# A nanobody against a TrkA family protein

An arginine stands out on one helix of the target, a TrkA family protein, where it sits among isoleucines and a leucine. Two glutamines lie further along that helix, and a neighbouring pair of strands mixes phenylalanines with polar side chains. The binder was a nanobody (VHH) of 115 residues.

Target sequence: MLATHAPSPSRTDVLICLDNQQIASRISSLLSQQGLTVAAIPTADLQEWFDPTGCHLVVTHTAMIGDVRRRLNLPVVNIETFIFERPDHVTEGAARQFDGNAFVKRIFSVMNGTQRRAAE

Starting nanobody: QVQLQESGGGLVQPGGSLRLSCAASGSISNILNMGWYRQPPGKQREWVATIALFGTLTYADSVKGRFAISRDNAKNTVYLQMNDLKPEDTAVYYCNAMGLFSESWGQGTQVTVSS

Here is the predicted structure of the unmutated complex.
């Protein structure tokens, strides 16, 4: 029987810093299916979080952007900029919608680290 | 929200094939992935296969190599091609659509693998 140590990723690509565990899990799944290495923490753990391999970007929400930037000095993707409501929707309550395609494209744009890509 | 309608279930002999379909309607732009689950008689529902937003396919170990999930974006329909069926594959098969804020399920379609 081989000693089995699952290979750890050498680097976390995306840190998710959100309190809603279900949403964090769904975002983590979406990004992992694109080949990204993902870690998730609640916002309360931000100040104690440390990954010696580093991290490329953080996904969080509006209220945490300042704290994340001060603590980690990393690019931040605000999940809320991809969420909108349609107030004229006829179903019970306003239906929240999430533009997953735009979100994933933003993640890869930030991961590539090219400021020139938008200018080109 | 999203409405899901399964079809294609039935009775089939061991070794046979069956193709399930799941048509999605409603707020389909909210879907992050779609997949198939199954509930064998007297057991808990278990995951079978998923097709992700950008096309990545994943399968439970018990069906790898025998089942294939696919999608027709023009019809908003996801398929499960089931080959080399075994009695253990007998279950009610459910289509699932996962969005960021919600999850939707179909009503299920019965698959019975029996001599």
């Amino acid at each position: 029987m081989l000693a089995t140590h699952a290979p750890s990723p050498s680097r976390t690509d995306v840190l998710i810093c959100l309190d809603n565990q279900q949403i964090a899990s769904r975002i983590s799944s979406l990004l992992s299916q694109q080949g990204l290495t993902v870690a998730a923490i609640p916002t309360a753990d931000l100040q104690e979080w440390f990954d010696p391999t580093g991290c490329h970007l953080v996904v969080t929400h509006t209220a945490m952007i300042g704290d994340v930037r001060r603590r980690l000095n990393l690019p931040v993707v605000n999940i809320e900029t991809f969420i909108f409501e349609r107030p004229d929707h006829v179903t019970e309550g306003a239906a929240r919608q999430f533009d997953g395609n735009a979100f994933v494209k933003r993640i890869f744009s930030v991961m590539n680290g090219t400021q020139r890509r938008a200018a080109e | 929200q999203v409405q899901l309608q399964e079809s294609g279930g039935g009775l089939v002999q061991p070794g046979g094939s069956l193709r399930l379909s799941c048509a999605a309607s409603g707020s389909i732009s909210n879907i992050l992935n779609m997949g198939w689950y199954r509930q064998p008689p007297g057991k808990q529902r278990e995951w079978v296969a998923t097709i992700a937003l950008f096309g990545t396919l994943t399968y439970a170990d018990s069906v790898k190599g025998r089942f294939a999930i696919s999608r027709d974006n023009a019809k908003n329909t996801v398929y499960l091609q089931m080959n080399d069926l075994k009695p253990e594959d007998t279950a009610v098969y459910y289509c699932n659509a996962m969005g960021l804020f919600s999850e939707s399920w179909g009503q299920g379609t019965q698959v019975t693998v029996s001599s």

Residues are numbered sequentially along each chain, not by an antibody scheme. All structures and binding effects here were computed, and only experiments could confirm them. Each step altered the working design, meaning the best one found up to that point.

## The three CDR loops

The starting nanobody could not be placed on the target with confidence, so it offered no trustworthy contacts to reason from.

Step 1 made the substitution Leu53→Ile in CDR2 of the binder, and all told the variant was predicted to bind more weakly. Isoleucine is as hydrophobic as leucine but branches closer to the backbone. Neither version had a reliable pose, so the loss could not be traced to a contact.

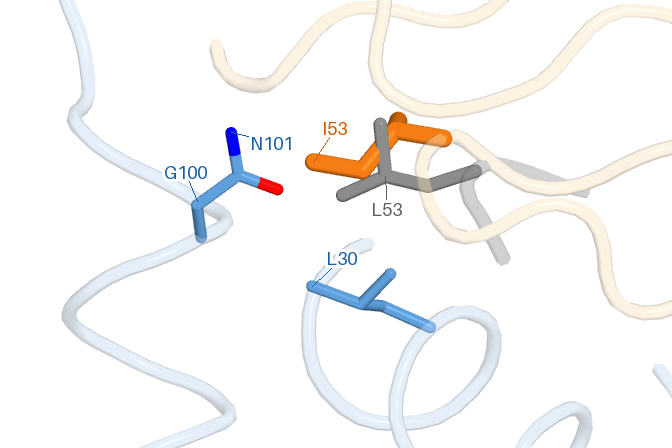
Leu53→Ile near target Leu30, Gly100 and Asn101, with the old side chain in gray, the new one in orange and target residues in blue. Dashes in these pictures mark polar contacts in a single prediction; the description keeps to bonds found in a majority of the models.

Step 2 combined Ala52→Tyr in CDR2 with Phe101→Leu in CDR3, giving a worse predicted binder than the working design. One loop gained an aromatic ring while the other lost one. The placement stayed uncertain, and this step alone could not separate the two effects.

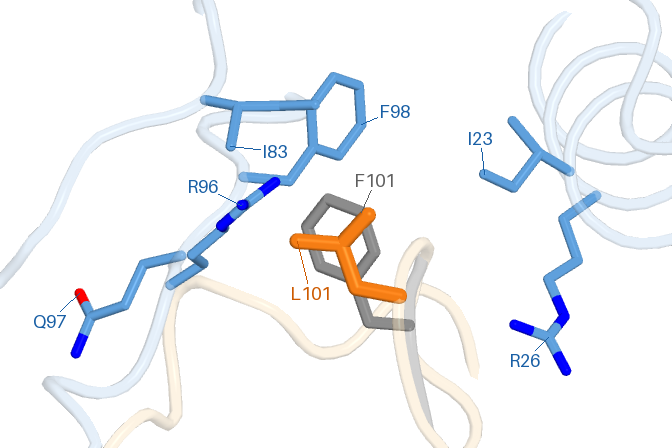
Phe101→Leu, one of the paired substitutions, near target Ile23, Ile83 and Arg96.

Step 3 tried Phe101→Leu by itself, and the variant was expected to lose affinity. There was again no dependable pose, but trading the ring for a smaller aliphatic group was evidently unfavorable even without a change at position 52.

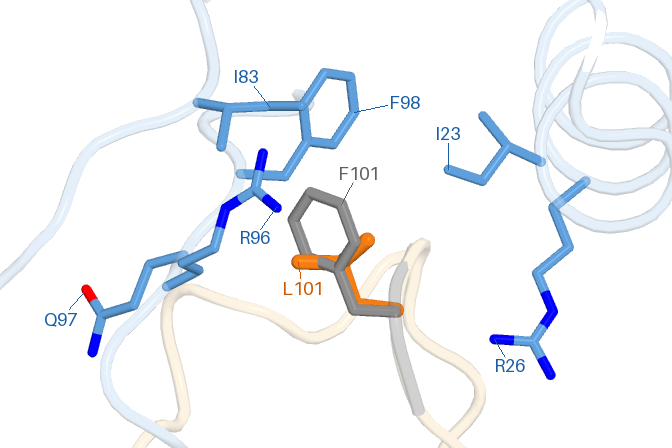
Phe101→Leu alone, with target Ile23, Arg26, Ile83 and Phe98.

In step 4, Phe101→Thr reduced the computed affinity. Threonine is smaller still and partly polar. The result hinted that something about the phenyl ring mattered, although no binding mode emerged to show what.

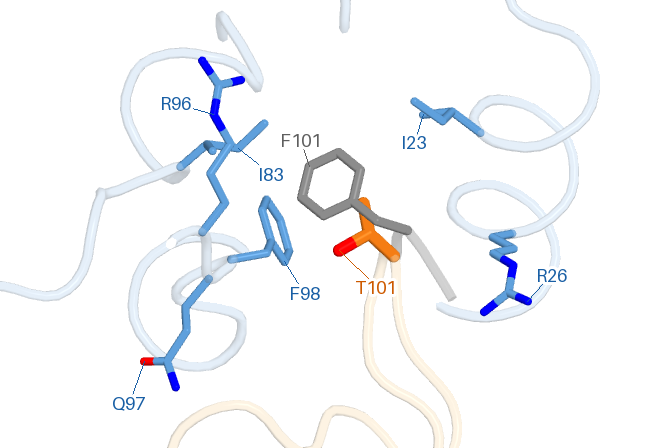
Phe101→Thr beside target Ile23, Ile83 and Arg96.

Step 5 introduced Leu32→Tyr in CDR1, and overall the variant was modelled as binding more weakly. Tyrosine added bulk and a hydroxyl, but with the nanobody's position unresolved, neither could be singled out.

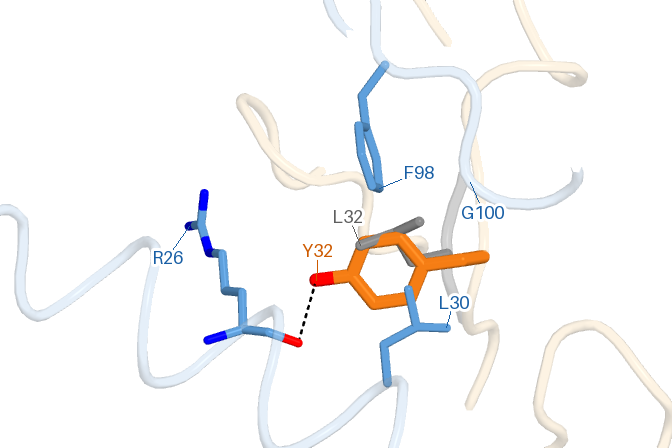
Leu32→Tyr near target Arg26, Leu30 and Phe98.

Step 6, Ser27→His in CDR1, gave about as good a predicted binder as the working design. The larger polar side chain brought no settled pose, and serine was retained.

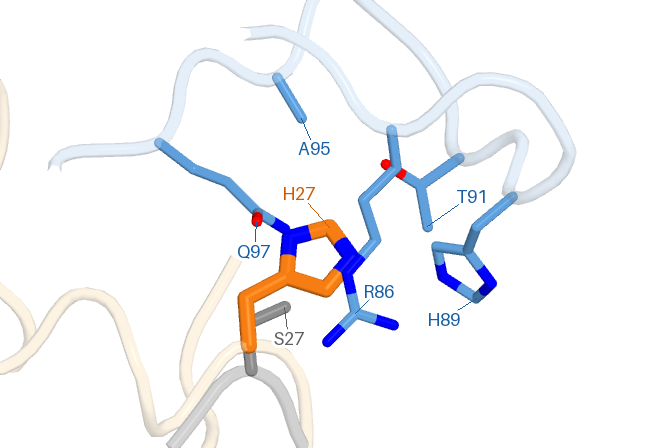
Ser27→His near target Arg86, His89 and Gln97.

With Leu100→Phe in CDR3, step 7 was expected to cost affinity. A larger hydrophobic group helps only where there is room for it, though the uncertain structures could not show whether crowding was the cause here.

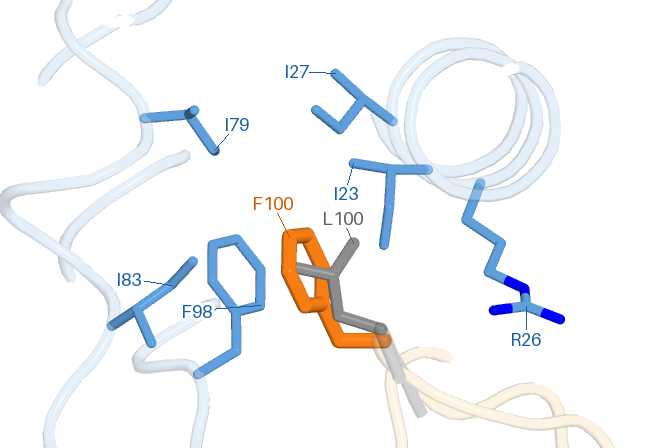
Leu100→Phe among target Ile23, Ile27, Ile79 and Phe98.

In step 8, Ser29→Arg in CDR1 was roughly neutral for computed affinity. The long, positively charged side chain left the docking as ambiguous as before, and the starting sequence remained the working design.

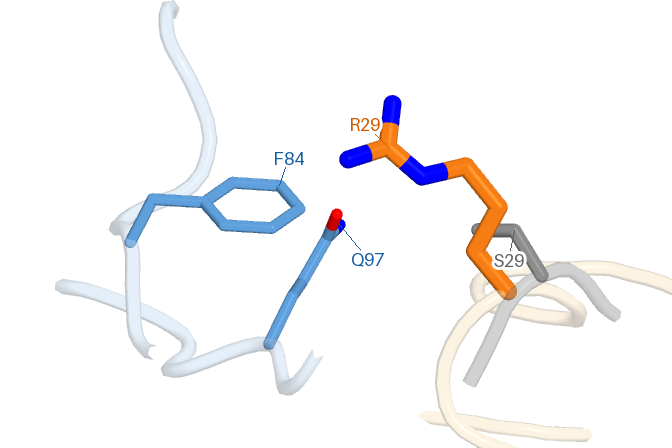
Ser29→Arg near target Phe84 and Gln97.

## CDR2 and the helix glutamines

Step 9 paired Ala52→Gly with Thr56→Gln in CDR2, and taken together they were predicted to make the nanobody bind more strongly. A credible pose now appeared. The binder's Gln56 formed a hydrogen bond to target Gln34, while Gly52 just grazed target Gln33.

Glutamine reaches further than threonine, and its amide can both donate and accept hydrogen bonds, which suits a glutamine partner. Glycine may have let the loop bend or approach the helix more closely. Neither substitution was tested alone, so the gain belonged to the pair, and both entered the working design.

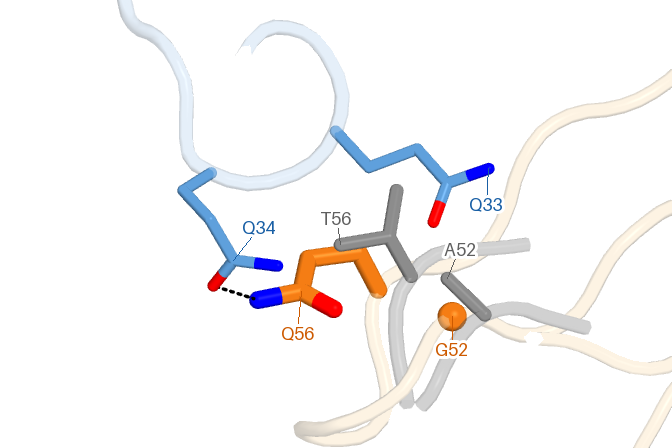
Thr56→Gln and Ala52→Gly beside target Gln33 and Gln34.

Step 10 combined Gly52→Ile with Phe101→Val, producing a far worse predicted binder. In the working design, Gly52 lay at the edge of target Gln33, and Phe101 rested against target Ile23, Ile83 and Arg96. The variant lost its defined pose. Isoleucine may have crowded the helix, or valine may have been too short to replace the ring, and the pairing left both explanations open.

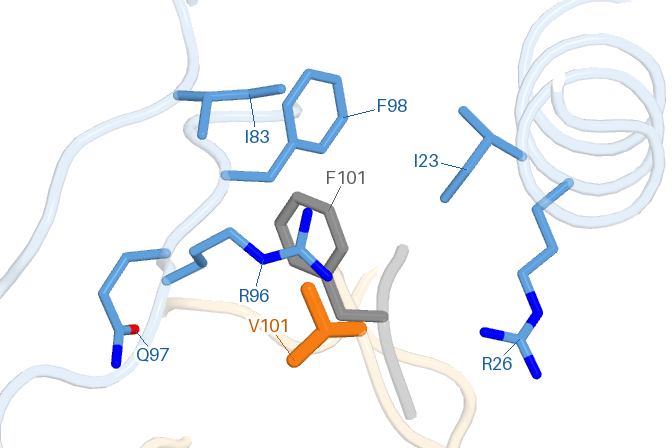
Phe101→Val, with the variant laid onto the earlier design's pose, near target Ile23, Ile83 and Arg96.

## CDR1 and CDR3 across the helix and strands

Step 11 made Asn30→Tyr in CDR1, and the variant was expected to lose a great deal of affinity. The binder's Asn30 had only brushed target Gln97 and Phe98, yet with tyrosine the nanobody no longer docked convincingly. Such light contacts did not explain so large a loss. Possibly the loop, as it then stood, could not accommodate the ring.

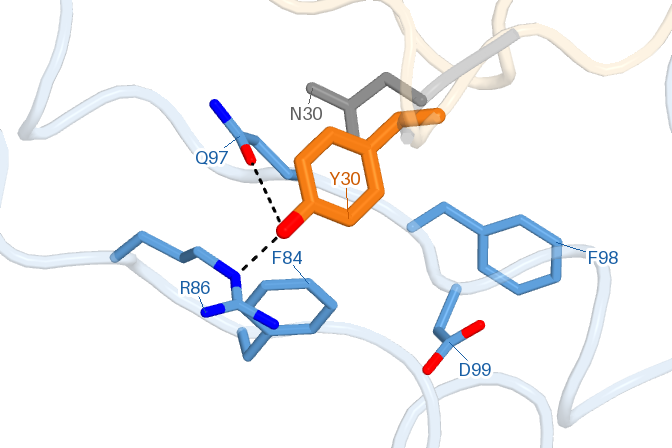
Asn30→Tyr near target Phe84, Gln97, Phe98 and Asp99.

In step 12, Asn33→Glu in CDR1 sharply reduced the computed affinity. The binder's Asn33 had lain against the target's Gln33, whereas the glutamate variant had no reliable placement. A short, neutral amide may suit this spot better than a longer, charged group, which is costly to shield from water without an opposite charge nearby.

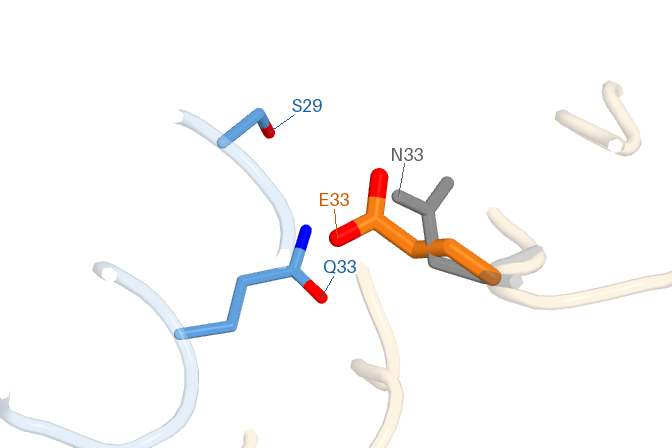
Asn33→Glu, with the variant laid onto the earlier design's pose, beside target Ser29 and Gln33.

Step 13 tested Phe101→Tyr, and on balance the variant was predicted to bind far more weakly. The phenyl ring's packing against target Ile23, Ile83 and Arg96 gave way to an unresolved pose. Tyrosine differs only by a hydroxyl at the tip of the ring, which suggested that this polar group found no partner near the isoleucines.

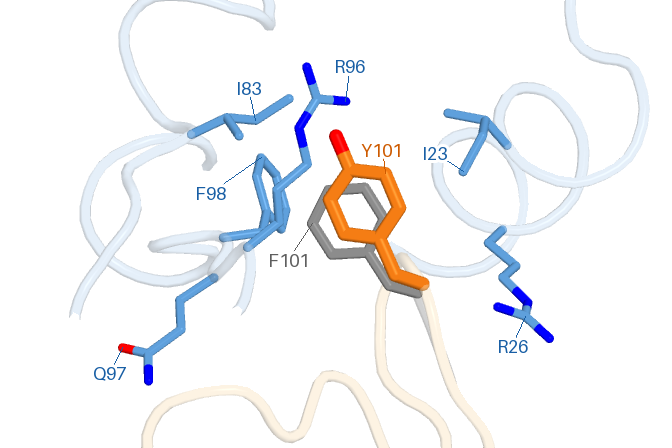
Phe101→Tyr beside target Ile23, Ile83 and Arg96.

Step 14, Phe101→Trp, gave a predicted binder about equal to the working design. Tryptophan kept the contacts with target Ile83 and Arg96, gave up Ile23, and reached Gln97 and Phe98. A hydrogen bond involving backbone also linked it to target Arg26. Elsewhere, the binder's Ser29 gained a hydrogen bond to target Gln97, its Asn30 gained one to the backbone of target Phe98, and its Leu100 met target Ile79.

These added contacts brought no net gain, so phenylalanine stayed. The tolerance of tryptophan did suggest that tyrosine's difficulty lay in its hydroxyl, since size alone was no obstacle.

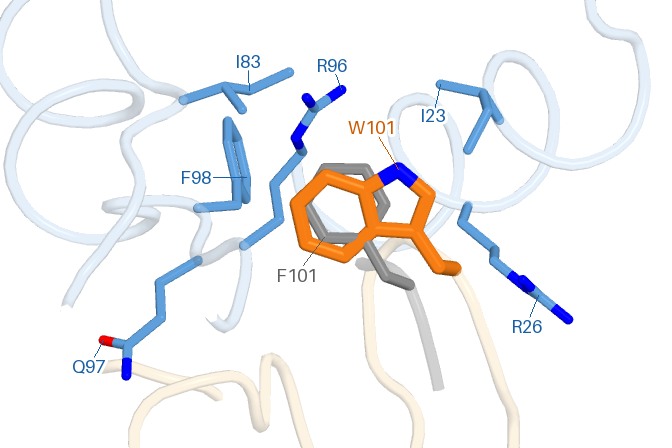
Phe101→Trp among target Arg26, Ile83, Arg96, Gln97 and Phe98.

Step 15 introduced Ile31→Met in CDR1, and the variant was expected to gain a great deal of affinity. Neither side chain touched the target consistently. Some contacts even dropped out: binder Leu32 with target Leu30, binder Asn33 with target Gln33, and the hydrogen bond from binder Gln56 to target Gln34.

The contacts therefore did not account for the gain. One plausible reading was that flexible, unbranched methionine let CDR1 settle into a more suitable shape than β-branched isoleucine allowed. Met31 was carried forward.

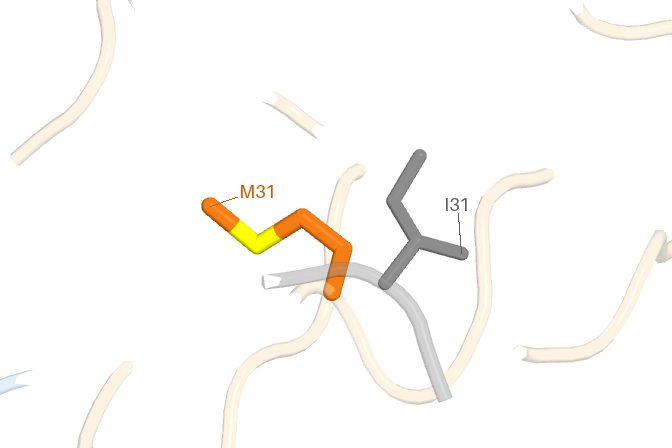
Ile31→Met, with no target residue close enough to be drawn.

In step 16, Ser27→Thr together with Asn33→Arg lowered the computed affinity. Threonine skimmed target Arg86 just as serine had, while arginine lost the light contact that Asn33 still made with target Gln33. This fitted the idea that long, charged side chains suit position 33 poorly, although the threonine could also have contributed.

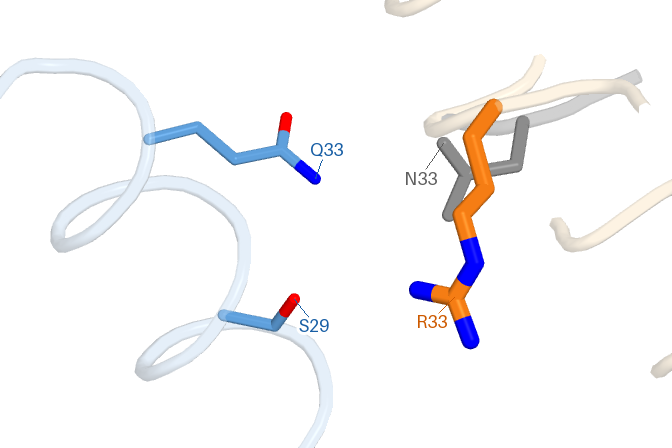
Asn33→Arg, one of the paired substitutions, near target Ser29 and Gln33.

## The helical surface under CDR2

Step 17 made Phe54→Leu, and all told the variant was predicted to bind about as strongly as the working design. The binder's Phe54 had lain across target Gln34, Asn101 and Val104. Leucine kept Gln34 and Val104 but no longer reached Asn101. Hydrophobic cover of the valine and the glutamine's carbon chain apparently sufficed, with no need for a ring. With nothing gained, Phe54 was kept.

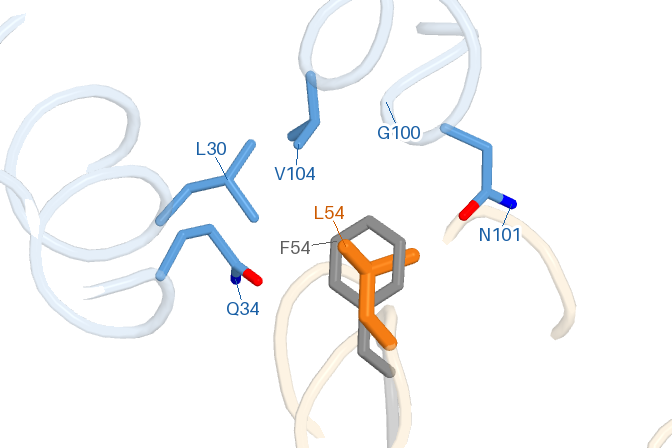
Phe54→Leu beside target Gln34, Asn101 and Val104.

## The strands and the adjoining loop

Step 18 returned to Asn30→Tyr, now with Met31 beside it, and the variant was a better predicted binder than the working design. The binder's Asn30 had by then been hydrogen bonding to target Gln97 and packing against Phe98. Tyrosine exchanged these partners for target Phe84 and Asp99, and its broad ring plausibly offered Phe84 more nonpolar surface than an amide could.

The same substitution had been strongly unfavorable in step 11, and the two backgrounds differed only at position 31. Methionine may have allowed the loop to present the ring at a useful angle. Tyr30 joined the working design.

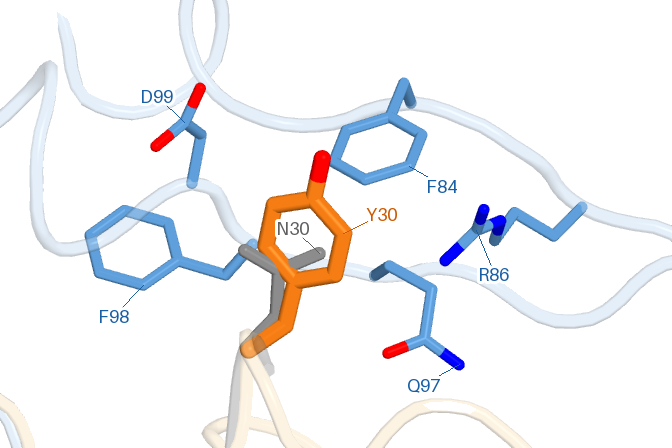
Asn30→Tyr on the Met31 background, with target Phe84, Gln97, Phe98 and Asp99.

Step 19 tried Phe101→Ile, and the variant was expected to lose affinity. Phenylalanine had spanned target Ile23, Ile83, Arg96 and Gln97, but isoleucine retained only Ile23 and Arg96. A hydrogen bond between binder Asn33 and target Gln33 also disappeared. As the leucine and threonine results had hinted, a smaller side chain seemed unable to do the ring's job of bridging helix and strands.

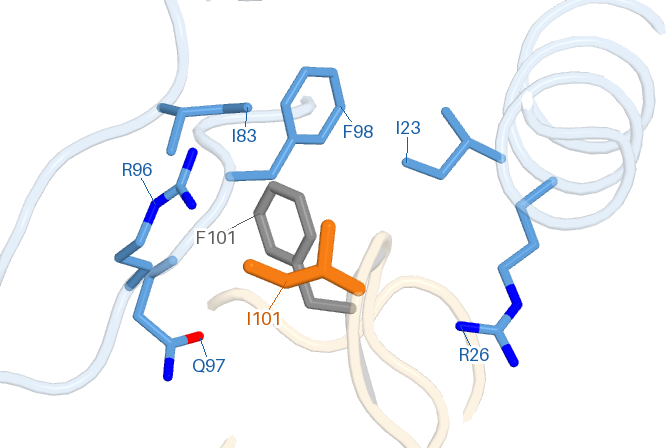
Phe101→Ile near target Ile23, Ile83, Arg96 and Gln97.

## The interface as a whole

The best design was the one from step 18, carrying Asn30→Tyr, Ile31→Met, Ala52→Gly and Thr56→Gln. It was predicted to bind far better than the start, and its interface was modelled with confidence.

Final nanobody: QVQLQESGGGLVQPGGSLRLSCAASGSISYMLNMGWYRQPPGKQREWVATIGLFGQLTYADSVKGRFAISRDNAKNTVYLQMNDLKPEDTAVYYCNAMGLFSESWGQGTQVTVSS

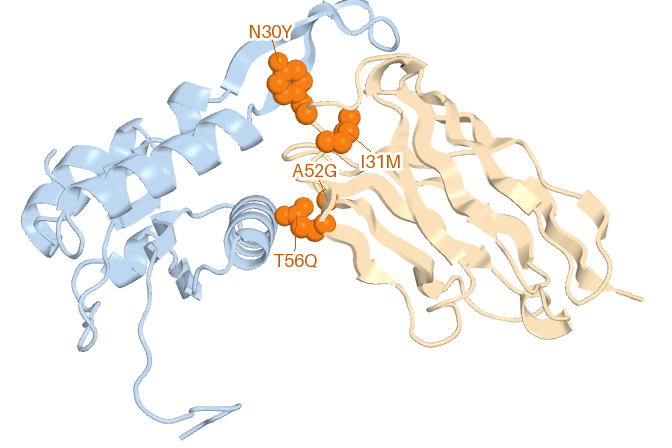
The whole final complex, with the target in pale blue, the binder in pale orange and the side chains that differ from the start as orange spheres.

In that model, CDR3 gathered around target Arg26, the arginine on the helix. The binder's Met98 packed against it, and Gly99 and Leu100 made backbone hydrogen bonds with it. Leu100 also lay against target Ile23, Ile27 and Phe98, while Phe101 covered Ile23, Ile83, Arg96 and Gln97.

The binder's Leu32 and Leu53 shared target Leu30, with Leu32 also touching Phe98 and Leu53 touching Gly100. At the rim, framework Gln1 made a backbone hydrogen bond with target Asp88, and Gln3 rested on target Val90.

For a binder to this target, the predictions favor a hydrophobic centre with neutral amides at its edge. Binder position 101 calls for phenylalanine or tryptophan, with CDR3 backbone positioned to meet target Arg26. Leucine is the safest choice at 32, 53 and 100, although each was challenged only before a pose had emerged. Position 54 accepts phenylalanine or leucine over target Val104, and position 33 favors asparagine opposite target Gln33.

The predictions also favor methionine at binder position 31 and, with it in place, tyrosine at 30 against target Phe84. Gly52 and Gln56 are supported only as a pair, and the Gln56 hydrogen bond did not persist. The choices to avoid are smaller side chains or tyrosine at 101, glutamate and probably arginine at 33, and tyrosine at 30 next to Ile31. Bulk at 52 is suspect too, though it was never tested alone.